The nanobody covers a largely hydrophobic surface of its target, a RimI-like ribosomal protein S18 acetylase from Kineosporiaceae, where several strands and loops meet one face of a helix.

Target sequence: MSVLRPAVPDDAPALAAVHVAGWRAGYRGLVRDDYLDALDPSAREARWRTTASGPDGVLVVEEDGALVALCAFGPCRDDDLPDEAGEVRSLYVLPEHWGTGVGGRLLAAATAELLAVGADEPPVLWALTGNTRARRFYERRGWHPDGTTRVVERAELDGVPAVTFPEVRHRLTAAGAQE

Starting nanobody: EVQLVESGGGLVQPGGSLRLSCAASGRTSSIRNMAWYRQAPGKGRELVAGITRAGIAGYADSVKGRFTISRDNAKNTLYLQMNSLRPEDTAVYYCVAATKKSGWGNWFAEGAFDYWGQGTLVTVSS

Here is the predicted structure of the unmutated complex.
């Protein structure tokens, strides 16, 4: 049975597991292997518990009682856009559920929540520049590069050096009607 | 500026069903999330179920699988279908609505709701 729902703080262990699994599967070849291999779900539980208790949105999909996907979203944090703009901050689907429509359901639901409060500014998301599968997924759903790029740094993990990677910002367009 | 009026409460035997309705009026375009809260005699208020404007629903563990929340944004009406009722479901049920922007993550917490109906009594008794 498939359920899309808000996350709760007790989801924190499962959120951390989906987050790490999503990074390992989705960013292989884009982020250094030693960094991906060093990720530890247990080290991320407290942050997910805080996020699920906080002002930003987190949606999950359960399949037969197990979390298989997450989407985090909230106010846009980019300096060049008004605070009214929303942002899809994370979207991770366990690899065995890729191509099943779960990611599209989550993205549509998060987008609807971002738009429901009367924001006139199109929401944003950032995708790794080299992640062609994810970028195609977003573009098929009306999210298009807006010409803005950045380089993101993630801090070192216990003896594993920091990583950096380039990202491209996407905006939702009015022509991006969903199936 | 928003008014909420509940209906559909009453006396029902265990195992029975009721459907609660809540009609919203006034500045209904400002309504974001809605929910049902309940208060049993001698107890504090507790969330039963909530639903966002976009239709994302959440339920208290005690009602999962038995209760269904829904809303009709065009009619400004919130519903709660209550099946397999138990004596412990006896309470005053309140329709609540949030209009203030408090972030996307305050879902259905009691402090997120700035409008409360007067409540409708549900009694489950053999």
């Amino acid at each position: 049975m498939s359920v899309l729902r808000p996350a709760v703080p007790d989801d924190a262990p499962a959120l951390a597991a989906v987050h790490v699994a999503g990074w390992r599967a989705g960013y292989r070849g884009l982020v250094r292997d030693d960094y991906l291999d060093a990720l530890d779900p247990s080290a991320r539980e407290a942050r997910w518990r805080t996020t699920a208790s906080g002002p930003d949105g987190v949606l999950v999909v359960e399949e037969d009682g197990a979390l298989v996907a997450l989407c985090a979203f909230g106010p846009c944090r980019d300096d060049d856009l008004p605070d009214e703009a929303g942002e899809v901050r994370s979207l991770y689907v366990l690899p065995e559920h890729w191509g099943t429509g779960v990611g599209g359901r989550l993205l549509a639901a998060a987008t609807a929540e971002l738009l429901a409060v009367g924001a006139d500014e199109p929401p944003v998301l950032w995708a790794l520049t080299g992640n062609t599968r994810a970028r195609r997924f977003y573009e098929r759903r009306g999210w298009h590069p807006d010409g803005t790029t950045r380089v993101v740094e993630r801090a070192e993990l216990d003896g594993v050096p920091a990583v950096t990677f380039p990202e491209v910002r996407h905006r939702l367009t009015a022509a991006g009607a969903q199936e | 500026e928003v008014q909420l009026v509940e209906s559909g409460g009453g006396l029902v035997q265990p195992g029975g069903s009721l459907r609660l309705s809540c009609a919203a009026s006034g500045r209904t375009s400002s309504i974001r999330n809605m929910a049902w809260y309940r208060q049993a005699p001698g107890k504090g208020r507790e969330l039963v179920a909530g639903i966002t404007r976009a239709g994302i629903a959440g339920y208290a563990d005690s009602v999962k699988g038995r209760f269904t929340i829904s809303r009709d944004n065009a009619k400004n009406t919130l519903y709660l279908q209550m099946n397999s009722l138990r004596p412990e479901d006896t309470a005053v049920y309140y329709c609540v609505a949030a209009t203030k922007k408090s972030g996307w993550g305050n879902w259905f917490a009691e402090g997120a709701f700035d409008y409360w109906g007067q409540g409708t009594l549900v009694t489950v008794s053999s």

All structures and binding outcomes here are computed, with no experiment behind them. Numbering is sequential along each chain, not an antibody scheme, and mutations are always in the binder.

## Design 1: Ser102 and Phe108

CDR3 gets valine in place of Ser102, which has no stable contact, and glutamate in place of Phe108, which grazes target Pro6. Once these mutations are made, the predicted interaction is undermined. No reliable pose emerges, so the cause is unclear, though a charge may suit the proline's surroundings poorly.

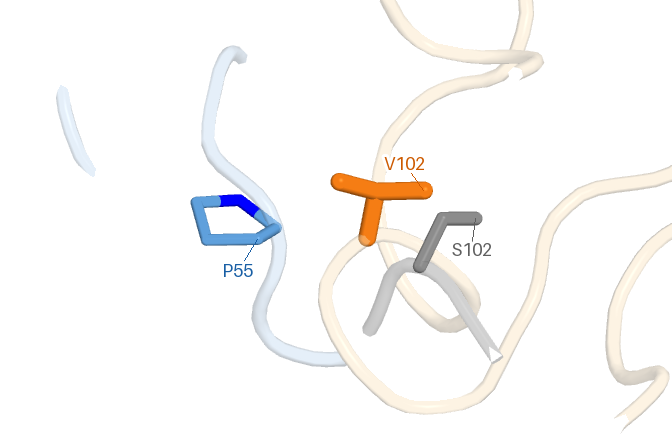
Valine in place of Ser102 near target Pro55, with the old side chain gray, the new one orange and target residues blue. The close-ups each come from a single predicted structure, whose polar contacts are dashed; the discussion ignores those that don't recur across predictions.

## Design 2: Trp104

Methionine goes in place of CDR3's Trp104, which lies against target Phe73, Gly74, Pro75, Glu113, Leu114 and Val117 and hydrogen-bonds to the backbones of Pro55 and Glu113. This variant is predicted to bind less avidly than the starting design. Its pose is uncertain; a flexible chain probably cannot substitute for the broad indole ring.

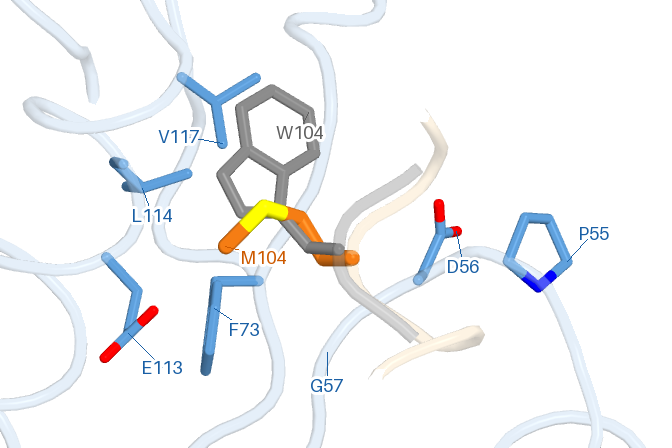
Methionine in place of Trp104, with target Pro55, Phe73, Glu113 and Val117.

## Design 3: Arg32

In CDR1, tyrosine goes in place of Arg32, which rests on target Val117. Predicted binding is stronger than the starting design's, making this the current lead. Tyr32 only brushes target Ala116 and Val117, so contacts hardly explain the gain. Perhaps this nonpolar spot prefers an uncharged neighbor.

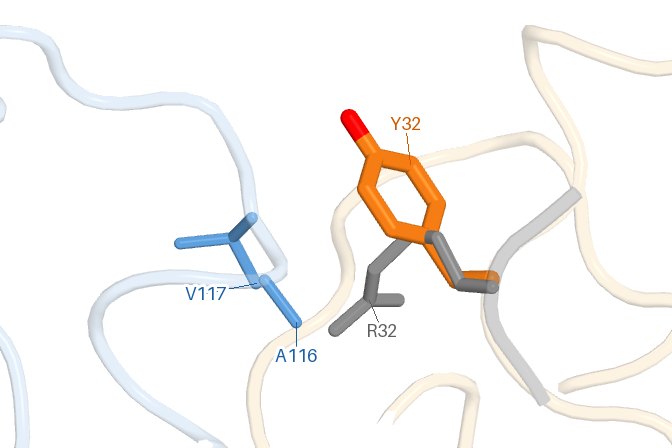
Tyrosine in place of Arg32, with target Ala116 and Val117.

## Design 4: Asn106

Serine in place of Asn106, a CDR3 residue hydrogen-bonded to the backbone of target Ser53: essentially no change in predicted binding. Ser106 makes a backbone-to-backbone bond with target Gly54, plausibly an even trade. The current lead keeps asparagine.

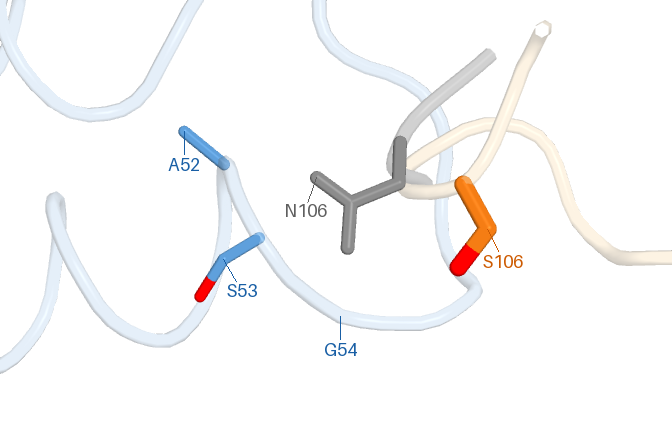
Serine in place of Asn106, with target Ala52, Ser53 and Gly54.

## Design 5: Trp104

Asparagine goes in place of Trp104, which spans the target from Pro55 and Asp56 across Phe73 to the helix. In the prediction, this variant underperforms the current lead by a wide margin. It cannot be placed confidently, and a small polar amide presumably leaves the hydrophobic pocket unfilled.

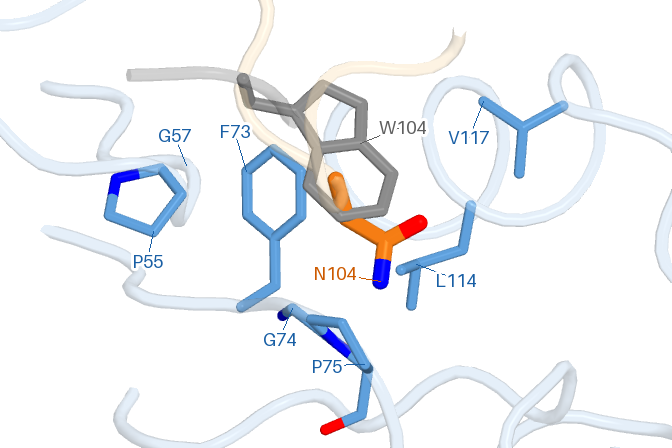
Asparagine in place of Trp104, laid onto the earlier pose, with target Pro55, Phe73, Leu114 and Val117.

## Design 6: Gly58 and Trp104

This design has isoleucine in place of CDR2's Gly58, which skims target Pro6, and methionine in place of the pocket-filling Trp104. With both made, the modelled interaction is weakened. Ile58 presses on target Pro6, but Met104 retains only target Phe73 and the Pro55 backbone bond. The lost ring probably outweighs the added packing.

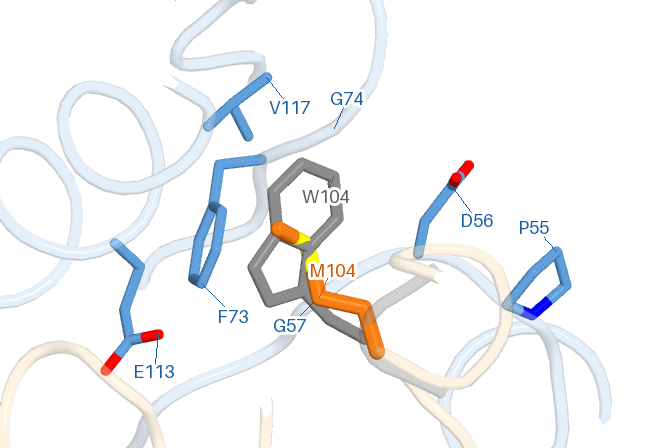
Methionine in place of Trp104, with target Pro55, Phe73, Gly74 and Glu113.

## Design 7: Arg53 and Ala57

CDR2 takes lysine in place of Arg53, which grazes target Ala116, and tyrosine in place of Ala57, which grazes target Arg5 and Pro6. The variant is expected to bind less avidly than the current lead. Lys53 has no lasting contact, while Tyr57 reaches target Val3 and binder Lys101 gains a salt bridge to target Glu113. These contacts do not readily explain the decline.

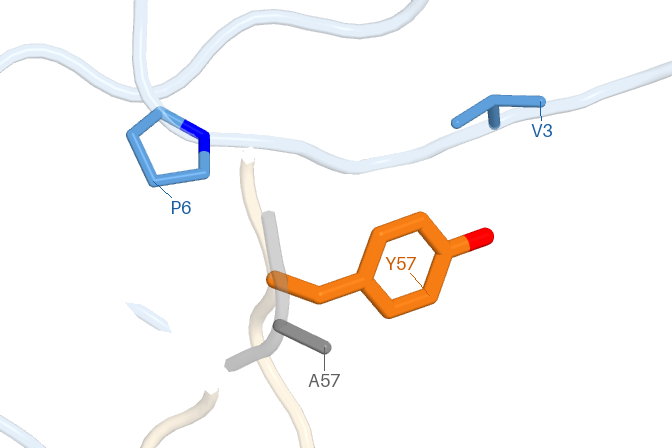
Tyrosine in place of Ala57, with target Val3 and Pro6.

## Design 8: Trp104 and Phe108

Here alanine stands in place of Trp104 in the pocket, and methionine in place of Phe108 at the edge of target Pro6. Computed binding is weaker than that of the current lead. Ala104 just reaches target Pro55, Met108 meets target Val8, and the pose shifts, taking binder Trp107 off target Leu59, Phe73 and Glu113. This suggests Trp104 anchors the loop, though either mutation could contribute.

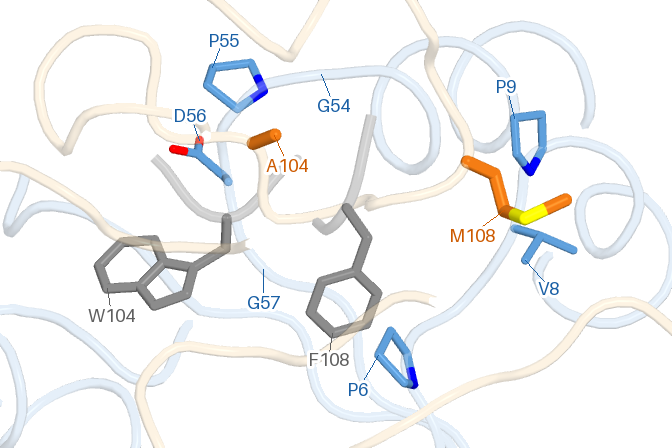
Alanine in place of Trp104 and methionine in place of Phe108, with target Pro6, Val8 and Pro55.

## Design 9: Asn106

Aspartate in place of Asn106, the hydrogen-bond partner of target Ser53: no real change in predicted binding, and the current lead stays. Asp106 loses that bond and only skims target Gly54, so the bond appears dispensable.

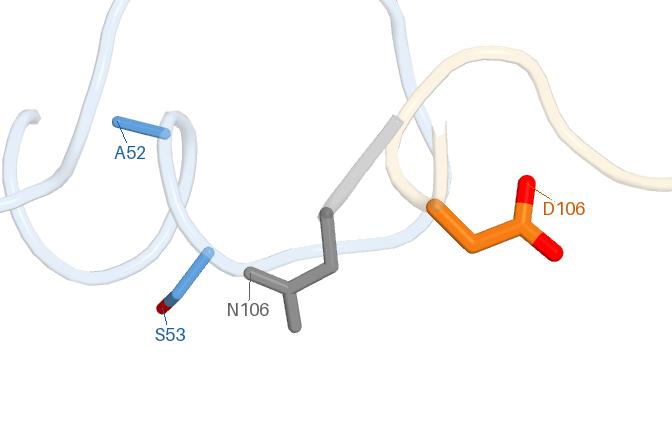
Aspartate in place of Asn106, with target Ala52 and Ser53.

## Design 10: Arg53 and Gly103

Glutamine goes in place of Arg53 and threonine in place of CDR3's Gly103; the old residues lightly touch target Ala116 and Pro55, respectively. The variant's modelled binding falls short of the current lead's. Gln53 still grazes target Ala116, and Thr103 sits against target Pro55. The loop may need glycine's flexibility, or arginine may matter, since design 7 also removes it.

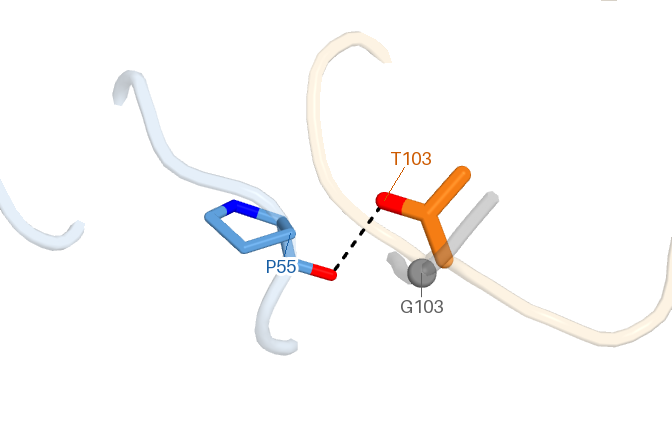
Threonine in place of Gly103, with target Pro55.

## Design 11: Lys101 and Ser102

CDR3 receives phenylalanine in place of Lys101, which leans on target Val117, and glutamate in place of Ser102, which has no regular partner. Once both are made, the predicted interaction is strengthened, and the pair joins Tyr32 in the current lead. Phe101 lies against target Val117, while Glu102 only brushes target Pro55. An aromatic ring plausibly suits valine better than lysine does, but neither mutation is tested alone.

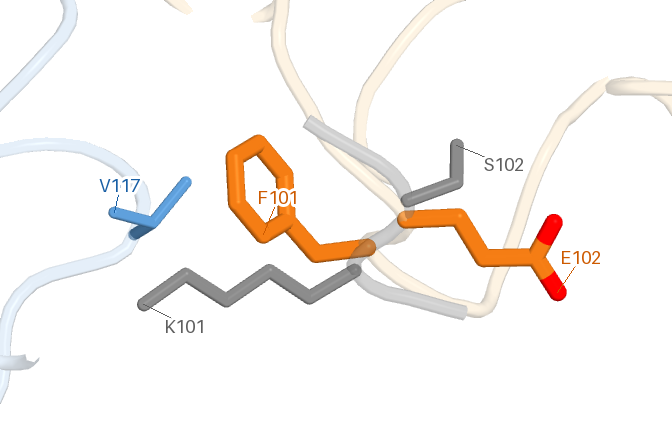
Phenylalanine in place of Lys101 and glutamate in place of Ser102, with target Val117.

## Design 12: Ile56 and Ala112

Valine goes in place of CDR2's Ile56, nestled among target Leu4, Arg5, Pro6, Leu59 and Glu113, and in place of the binder's Ala112, a CDR3 residue without stable target contact. The variant is predicted to bind more avidly than the current lead, so both mutations carry forward. Val56 keeps the same partners, Val112 stays off the interface, and binder Trp107 trades target Glu113 for Gly57. Valine may fit the crowded site more comfortably, or Val112 may influence the loop's shape.

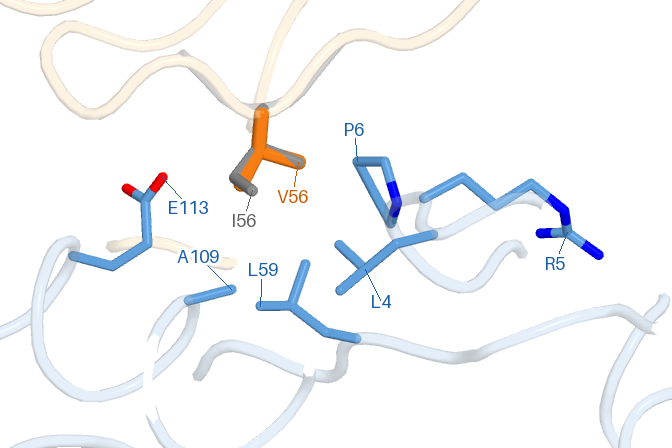
Valine in place of Ile56, with target Leu4, Arg5, Pro6, Leu59 and Glu113.

## Design 13: Val56

Phenylalanine goes in place of Val56, between the target's strands and Glu113. Predicted binding is far weaker than that of the current lead. Phe56 keeps the strand contacts but loses target Glu113, and binder Trp107 moves from target Gly57 back to Glu113. The ring is probably too bulky for this site.

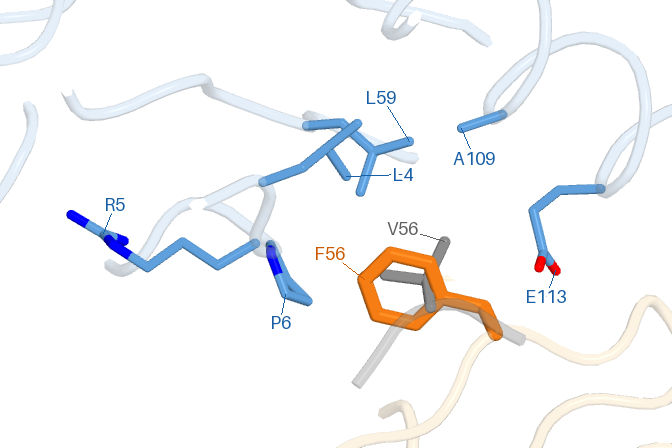
Phenylalanine in place of Val56, with target Leu4, Pro6, Leu59 and Glu113.

## Design 14: Trp104 and Asn106

Leucine in place of the pocket's Trp104, plus valine in place of Asn106, which now only grazes target Ser53 and Gly54: a worse binder by prediction. Leu104 holds target Pro55, Phe73, Gly74 and Glu113 but loses Pro75, Leu114, Val117 and the Glu113 hydrogen bond. Val106 touches little, and binder Val56 slips off target Leu4. Leucine seems too small, although Val106 may share the blame.

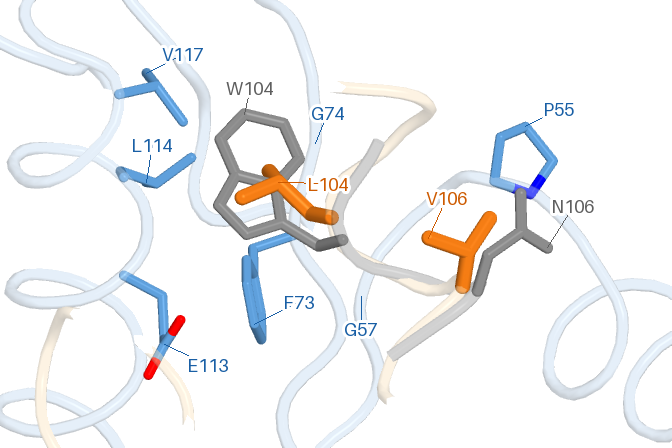
Leucine in place of Trp104 and valine in place of Asn106, with target Pro55, Phe73, Leu114 and Val117.

## Design 15: Trp107

Histidine goes in place of CDR3's Trp107, which covers target Pro6, Gly57, Leu59 and Phe73. The variant's computed binding parallels that of the current lead, which keeps tryptophan. His107 makes no persistent contact, and binder Tyr32 comes off target Val117. The contacts leave this tolerance unexplained.

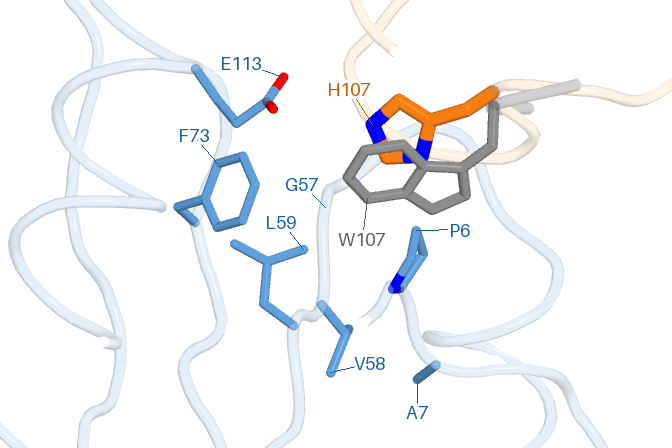
Histidine in place of Trp107, with target Pro6, Gly57, Leu59 and Phe73.

## Design 16: Val56

Tryptophan goes in place of Val56, which contacts target Leu4, Arg5, Pro6, Leu59 and Glu113. Once it is in, the predicted interaction is severely undermined. Trp56 retains only target Arg5 and Pro6, again suggesting a site too tight for an aromatic ring.

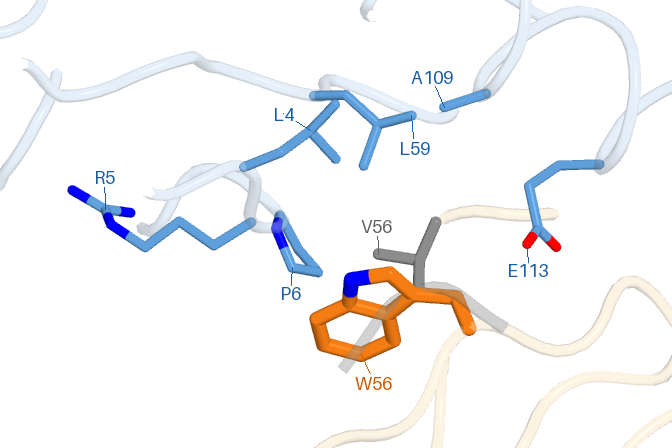
Tryptophan in place of Val56, with target Leu4, Arg5, Pro6, Leu59 and Glu113.

## What the predictions favor

Design 12 is best overall, carrying Tyr32, Val56, Phe101, Glu102 and Val112. Its interface is confidently modelled, and its predicted binding is far better than the starting design's.

Final sequence: EVQLVESGGGLVQPGGSLRLSCAASGRTSSIYNMAWYRQAPGKGRELVAGITRAGVAGYADSVKGRFTISRDNAKNTLYLQMNSLRPEDTAVYYCVAATKFEGWGNWFAEGVFDYWGQGTLVTVSS

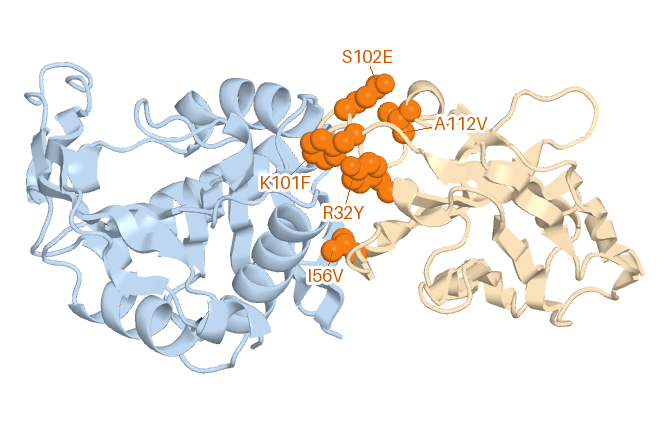
The final complex, with the target pale blue, the binder pale orange and side chains that differ from the start as orange spheres.

The predictions favor tryptophan at binder position 104, filling the pocket between target Phe73 and the helix, and a compact aliphatic residue at 56, against the strands. In the best design, binder Trp104 and Gly105 also hydrogen-bond to the backbone of target Pro55, Thr52 to target Glu113, and Arg53 to the backbone of target Ala116. Beside target Val117, aromatics at binder positions 32 and 101 appear preferable to positive charges, though Phe101 is only seen together with Glu102.

Binder position 106 tolerates serine or aspartate, and 107 tolerates histidine. Avoid smaller side chains at 104 and aromatics at 56, and be cautious about replacing Arg53, since both paired changes involving it lower predicted binding despite adding contacts.